Researcher: The target is an S1 motif domain-containing protein from Pucciniomycotina, possibly a single domain of it: MSTSTALPPRTIVIPGQPLTPSGAVTASYQAGPGTYTRGGQIYAGLKGELVKAAGVISVLGKVDAQAIPEPNSIVIGTVTRITRLSATLSLLTVNGKPCRPDFVGIIRAPDVRQTAKDSVKIWSCFRPGDVVRAKVISLGDSRSYFLSTAANSLGVLFAVSNETGKTLVAVGWDEMEDPSTGVREGRKVAGPE

The starting minibinder is: DIRFRIRVELADDGRSFYVRIELDDGEYFEMYIARPGNGISPDELLIIAAVFVRRELRRRRRR

Computed backbone of the complex, before any changes:
Amino acid sequence: MSTSTALPPRTIVIPGQPLTPSGAVTASYQAGPGTYTRGGQIYAGLKGELVKAAGVISVLGKVDAQAIPEPNSIVIGTVTRITRLSATLSLLTVNGKPCRPDFVGIIRAPDVRQTAKDSVKIWSCFRPGDVVRAKVISLGDSRSYFLSTAANSLGVLFAVSNETGKTLVAVGWDEMEDPSTGVREGRKVAGPE
Amino acid sequence: DIRFRIRVELADDGRSFYVRIELDDGEYFEMYIARPGNGISPDELLIIAAVFVRRELRRRRRR
Repeated sequence: MSTSTALPPRTIVIPGQPLTPSGAVTASYQAGPGTYTRGGQIYAGLKGELVKAAGVISVLGKVDAQAIPEPNSIVIGTVTRITRLSATLSLLTVNGKPCRPDFVGIIRAPDVRQTAKDSVKIWSCFRPGDVVRAKVISLGDSRSYFLSTAANSLGVLFAVSNETGKTLVAVGWDEMEDPSTGVREGRKVAGPE
Repeated sequence: DIRFRIRVELADDGRSFYVRIELDDGEYFEMYIARPGNGISPDELLIIAAVFVRRELRRRRRR
């Protein structure tokens, strides 16, 4: 996106990233909020936007507190890949609040729906790029979580057609439709109870 | 971050929300979001809309 006035690009930094050159002892900056000093250099203390103003280096986080997934939390995530046995999500929210982008969710085939679990085909329920609402059922390895869509209100909230790029409309619990072509694709849809 | 205005209407069959997103420069986007029985909070709606708008802006601006 652009405006009528050119704006400098935002610089995003991560914790532990050096913000001043190594070996420079003539640095003109003081450490501000969101930074710390070590060995004569200033480092980012959190993920956020780098700000250099009035001789001070600061890091401004967009979210002062980030939600952490817990069992029974409701999460929304984007499907990043699927396999025969599971769908992998990059999590966006926990209980309606933004979370760190490095949390990962995994929906295993038996956790997709309550019925006909042995006939679940992951590719008929989820596709990469889908936005999915799910419930956390257990912790996995570091920053990963096992998820369930085995409730009528859980499942795909948003999907686009692979053929046309148009957004799909929910037409049942297990189908979405491209409104421009009438073609239907299988999805496990977040629907009414 | 993108500033936008969002308008939301229930689709005819009640299974989806129709969402129209307008940017300050007049560019707009349309999407459907499935309507779950326990609803979608305004914060969740904004995050889903932002995901779509950012993807569409990248796609449109590569051309």

How does it sit?

Modeller: Every structure and outcome here is computed from modelled interfaces, not measured. The binder's third strand lies against target Leu157, Phe158 and Thr167. Its helix covers target Ile76, Leu92 and Phe158, while its loops reach target Arg133, Ala170 and Gly191.

Researcher: Take p.Ser16Asn with p.Gly37Ala. Strand residue Ser16 hydrogen-bonds to target Ala170's backbone, and loop residue Gly37 pairs backbones with target Gly191. What happens to complex formation?

Modeller: It is predicted to be favoured, so this mutant becomes the template. Both bonds survive, Asn16 adds packing on Ala170, and Ala37 meets target Pro192 and Glu193. Either addition could explain the gain.

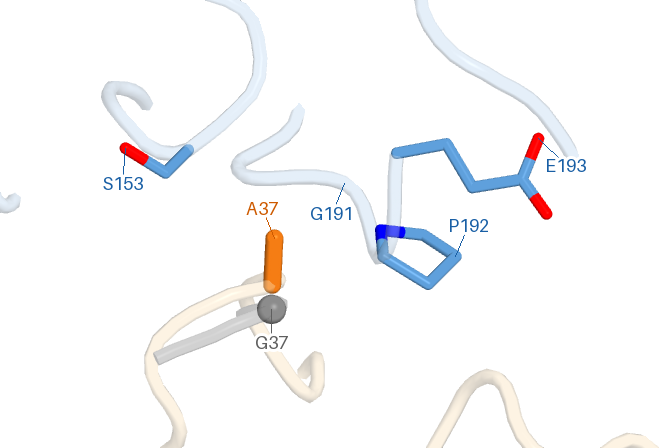
p.Gly37Ala near target Gly191, Pro192 and Glu193, with old side chains gray, new ones orange and target residues blue. Here and below, any dashes link polar atoms that lie close in one sampled model; the discussion ignores those that don't recur across predictions.

Researcher: Is p.Arg3Tyr with p.Ala34Gly an improvement? Arg3 has no steady contact; Ala34, in the third strand, packs and pairs backbones with target Leu157.

Modeller: No, a predicted regression. Tyr3 stays free. Gly34 keeps the backbone bond, but both it and binder Ile33 lose their packing on Leu157, and the pose shifts. Removing the methyl probably loosens the strand.

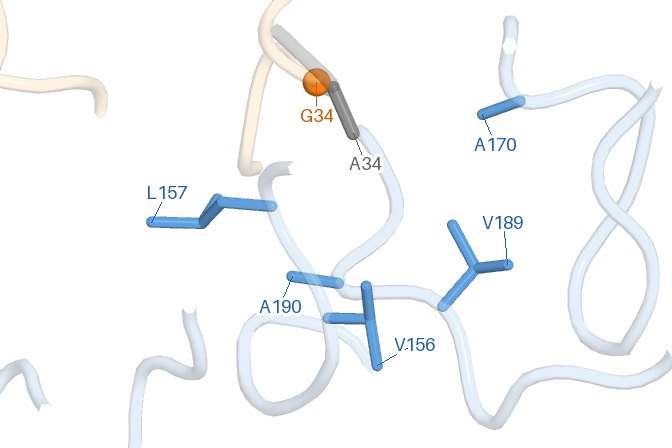
p.Ala34Gly beside target Val156 and Leu157.

Researcher: In the helix, Leu45 has no steady contact and Leu46 touches target Ala53. Would p.Leu45Ile with p.Leu46Arg compromise the hold?

Modeller: Unlikely; it is predicted to tighten, and this becomes the template. Neither new residue steadily touches the target, though binder Ile48 regains packing on target Leu157. The benefit may be indirect.

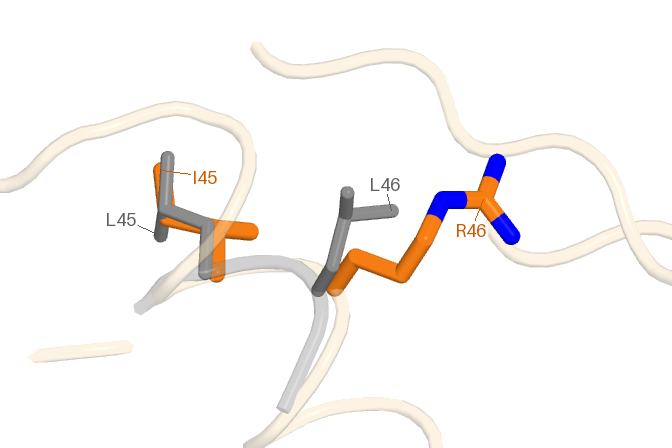
p.Leu45Ile and p.Leu46Arg, with no target residue close enough to draw.

Researcher: Say whether p.Phe4Ile with p.Arg59Lys raises binding. Neither original, in loop or helix, has a steady contact.

Modeller: It doesn't; predicted binding is flat. Lys59 grazes target Gly165 and binder Ile6 pairs with target Leu7, but binder Val51 leaves target Leu92.

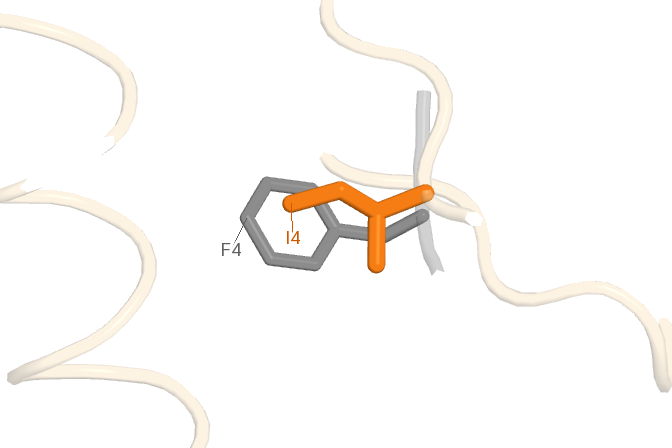
p.Phe4Ile, with no target residue nearby.

Researcher: Stronger or weaker with p.Arg3Asn and p.Ala11Ile, at loop positions lacking steady contacts?

Modeller: Neither, by prediction. Both remain off the interface. Binder Glu44 gains a salt bridge to target Arg133, while binder Ile33 slips off target Leu157.

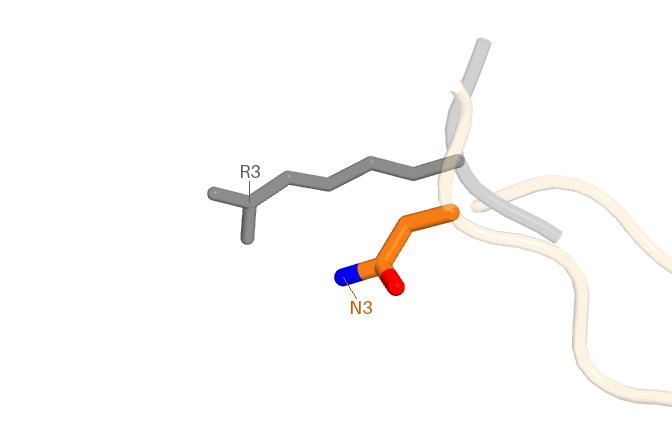
p.Arg3Asn, with no target residue nearby.

Researcher: In the third strand, Met31 packs on target Phe158 and Thr167, and Tyr32 on target Val169. Is p.Met31Gln with p.Tyr32Arg a gain, loss or neutral?

Modeller: A large predicted loss. Gln31 still meets Phe158 and hydrogen-bonds to Thr167, and Arg32 meets Val169. However, binder Ile33 and Ile48 leave target Leu157, and binder Pro36 leaves target Arg133. Polar groups probably suit this largely hydrophobic patch poorly, though either mutation could be responsible.

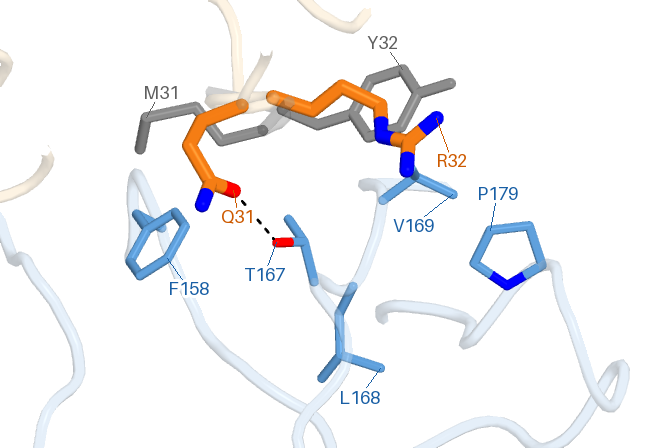
p.Met31Gln and p.Tyr32Arg near target Phe158, Thr167 and Val169.

Researcher: How does p.Val8Leu with p.Arg59Lys affect complex formation? Val8, in the first strand, lacks steady contacts, as does Arg59.

Modeller: It is predicted to be unaffected. Leu8 pairs backbones with target Thr5 and packs on target Leu7, Lys59 brushes target Gly165, and binder Val51 loses target Leu92. Engaging the target's N-terminus seems to bring no net benefit.

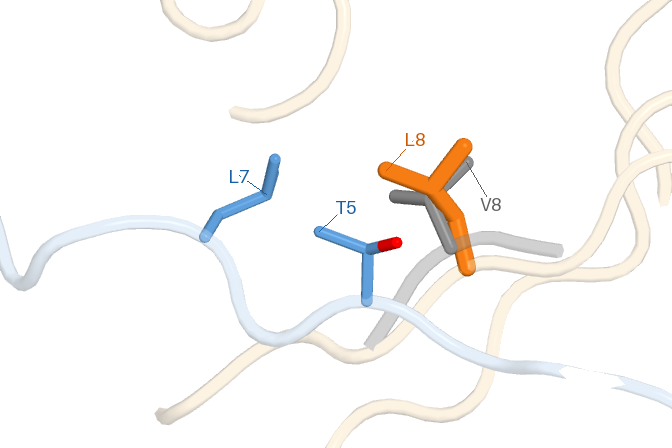
p.Val8Leu beside target Thr5 and Leu7.

Researcher: Does p.Phe4Ile with p.Asp24Glu improve binding? Neither loop residue steadily touches the target.

Modeller: No; predicted binding is neither better nor worse. The pose shifts and Ile4 skims target Arg10. Binder Glu44 forms a salt bridge with target Arg133, perhaps offset by binder Arg46 nearing the like-charged Arg10 and binder Val51 losing target Leu92.

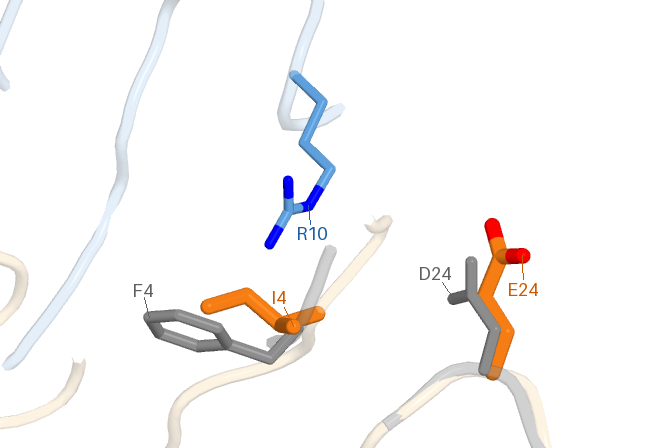
p.Phe4Ile and p.Asp24Glu, with target Arg10.

Researcher: Would p.Arg3Asn with p.Asp25Ser, also at uninvolved loop positions, compromise the hold?

Modeller: Unlikely; it is expected to stay the same. Neither replacement gains a steady contact.

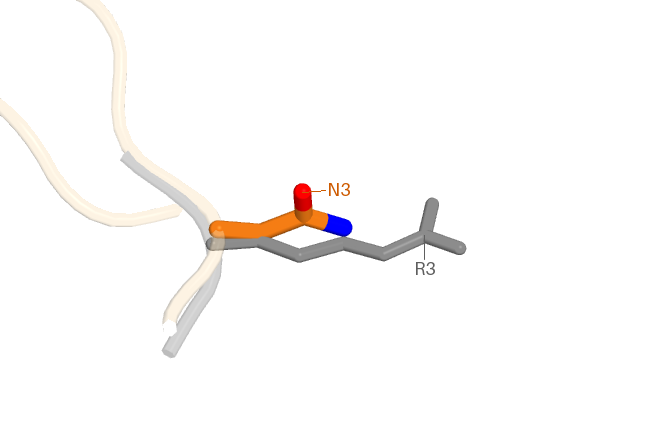
p.Arg3Asn, with no target residue in range.

Researcher: Strand residue Ile33 packs on target Leu157; loop residue Ile40 only grazes it and target Ile76. Does p.Ile33Val with p.Ile40Met raise binding?

Modeller: It doesn't; the prediction is level. Both new residues pack on Leu157, presumably preserving its hydrophobic cover, although binder Gly39 loses its backbone bond to target Arg133.

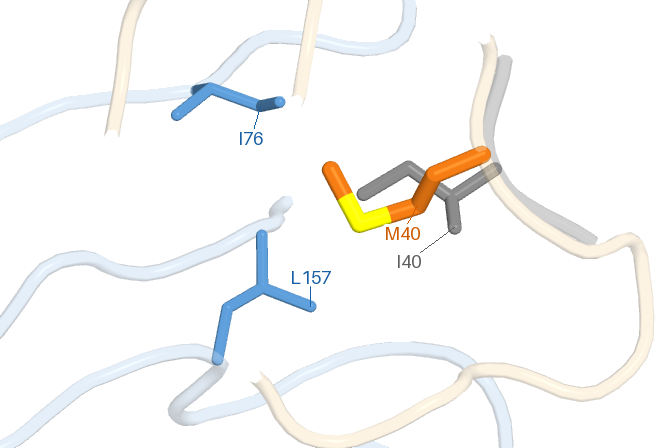
p.Ile40Met near target Ile76 and Leu157.

Researcher: Stronger or weaker with p.Arg15His and p.Gly39Gln, both in loops? Arg15 lies across target Ala170, Val171, Gly172 and Pro192, and Gly39's backbone bonds to target Arg133.

Modeller: Weaker, as modelled. Gln39 keeps that bond and adds another to Arg133, but His15 only brushes Ala170. Histidine probably lacks arginine's reach.

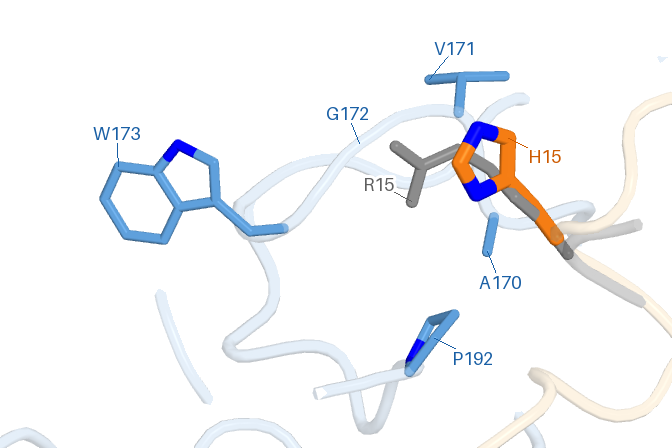
p.Arg15His near target Ala170, Val171, Gly172 and Pro192.

Researcher: Label p.Ala37Ser with p.Arg58Ala. Ala37 contacts target Gly191, Pro192 and Glu193; helical Arg58 has no steady partner.

Modeller: Predicted neutral. Ser37 keeps the Gly191 bond and Pro192 packing but loses Glu193, while Ala58 touches target Gln30. Either small side chain seems to fit at 37.

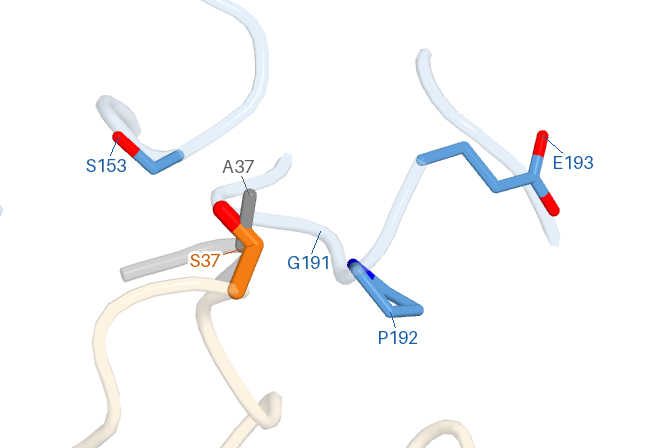
p.Ala37Ser near target Gly191, Pro192 and Glu193.

Researcher: Predict complex formation for p.Ile33Val with p.Ala34Glu. Both originals pack on target Leu157, and Ala34 also pairs with its backbone.

Modeller: It is predicted to be strongly disfavoured, and no reliable pose emerges. Val33 is tolerated alongside Met40, so suspicion falls on Glu34, which would bring bulk and charge into a snug, nonpolar site.

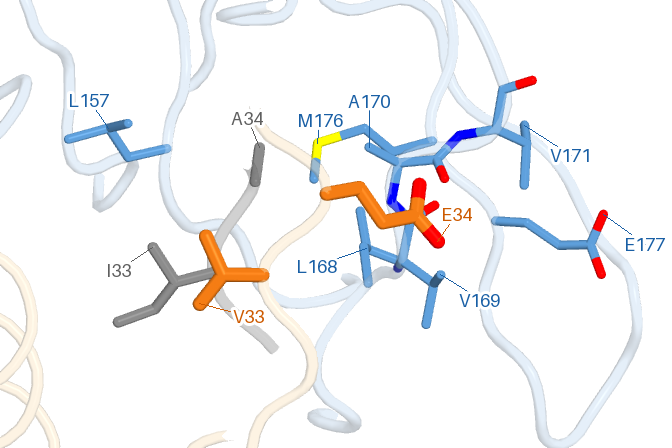
p.Ile33Val and p.Ala34Glu laid onto the template's pose, near target Leu157, Val169 and Ala170.

Researcher: Is p.Asp13His with p.Glu56Ile an improvement? Loop residue Asp13 grazes target Val169 and Ala170, and helical Glu56 grazes target Gly165.

Modeller: No; binding is predicted to be comparable. Those faint contacts vanish, as do binder Arg15's with target Gly172 and binder Gly39's with target Arg133, apparently at little cost.

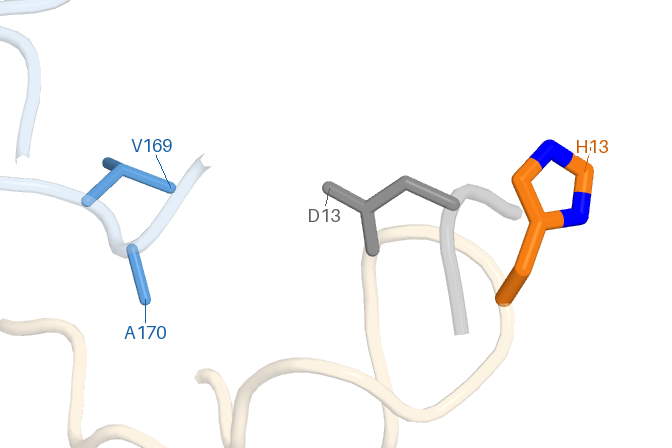
p.Asp13His near target Val169 and Ala170.

Researcher: Would p.Arg15Ser with p.Ile40Tyr compromise the hold? Arg15 spans target Ala170 to Gly172 and Pro192; Ile40 skims target Ile76 and Leu157.

Modeller: Yes, it is predicted to weaken. Ser15 has no steady contact. Tyr40 packs on Leu157, but binder Ile33 moves from there to target Phe158, and binder Ala37 loses its bond to target Gly191. Lost reach at 15 or crowding at 40 could be responsible.

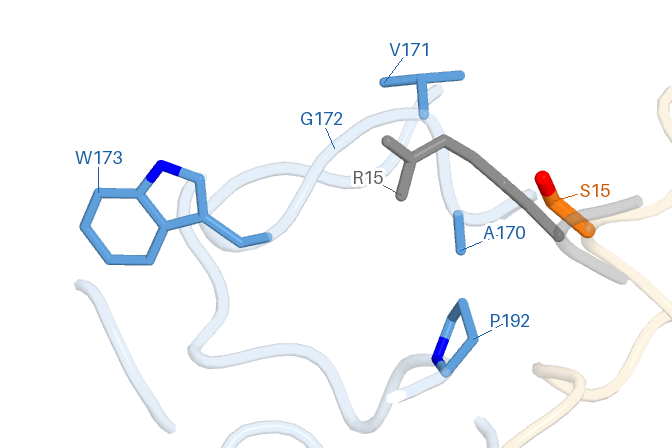
p.Arg15Ser near target Ala170, Gly172 and Pro192.

Researcher: In the helix, Ile48 packs on target Val131, Leu157 and Phe158, and Phe52 on target Phe158 and Thr167. Does p.Ile48Ser with p.Phe52Leu raise binding?

Modeller: It doesn't; it sharply lowers predicted binding, leaving no dependable pose. Shrinking both residues and making one polar plausibly hollows out the interface's hydrophobic centre, but their effects can't be separated.

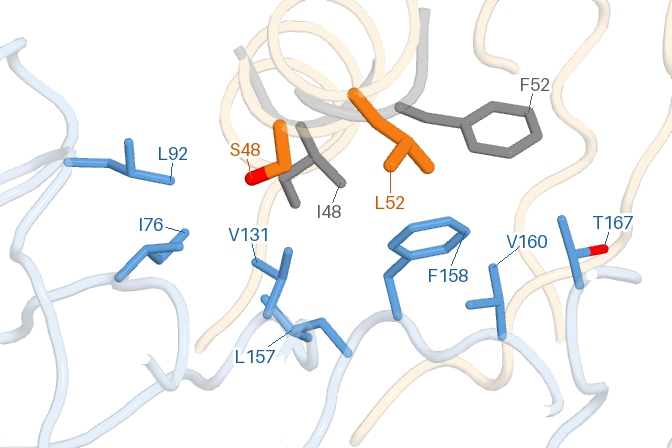
p.Ile48Ser and p.Phe52Leu laid onto the template's pose, near target Val131, Leu157 and Phe158.

Researcher: Stronger or weaker with p.Arg15Ala and p.Pro36Thr? Arg15 covers the target's Ala170 loop, and loop residue Pro36 packs on target Arg133, Ser153 and Leu157.

Modeller: Predicted weaker. Ala15 loses steady contact. Thr36 trades proline's packing for a hydrogen bond to Arg133 and contact with target Ala190, and binder Ile48 leaves Leu157. Every mutant that shortens Arg15 fares worse, suggesting its length matters, although each carries a second mutation.

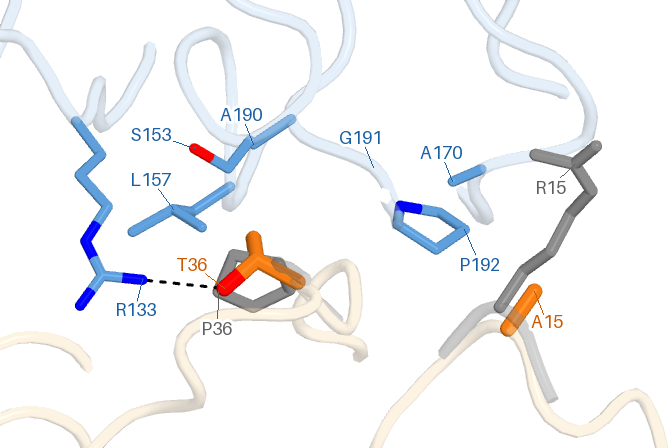
p.Arg15Ala and p.Pro36Thr near target Arg133, Leu157 and Ala170.

Researcher: Which design is best overall?

Modeller: The one carrying p.Ser16Asn, p.Gly37Ala, p.Leu45Ile and p.Leu46Arg. It is predicted to bind far better than the start, with a confidently modelled interface: DIRFRIRVELADDGRNFYVRIELDDGEYFEMYIARPANGISPDEIRIIAAVFVRRELRRRRRR

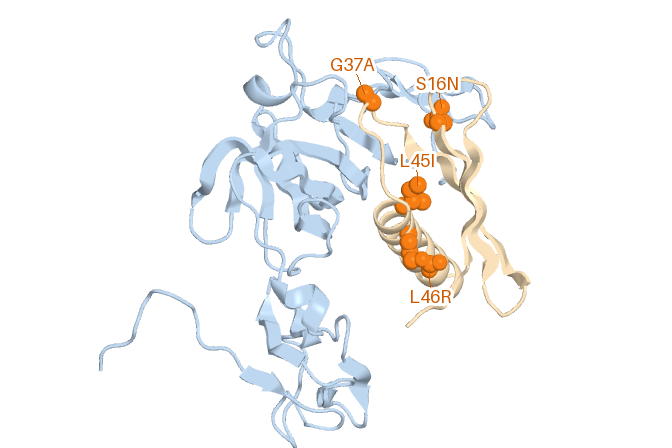
The final complex, with the target pale blue, the binder pale orange and side chains differing from the start as orange spheres.

Researcher: What does this target want from a binder?

Modeller: The predictions favour hydrophobic cover over target Leu157 and Phe158, supplied by binder Met31, Ile48, Phe52 and isoleucine or valine at 33, with Tyr32 against target Val169. Binder position 34 seems to need alanine's small methyl beside its backbone bond to Leu157. Around that centre, they favour the binder's long Arg15 and its Asn16 at target Ala170, its Pro36 against target Arg133, and alanine or serine at 37 beside target Pro192. They disfavour shortening Arg15, putting glycine or glutamate at 34, and making the central side chains polar. Extra hydrogen bonds don't appear to repay lost packing.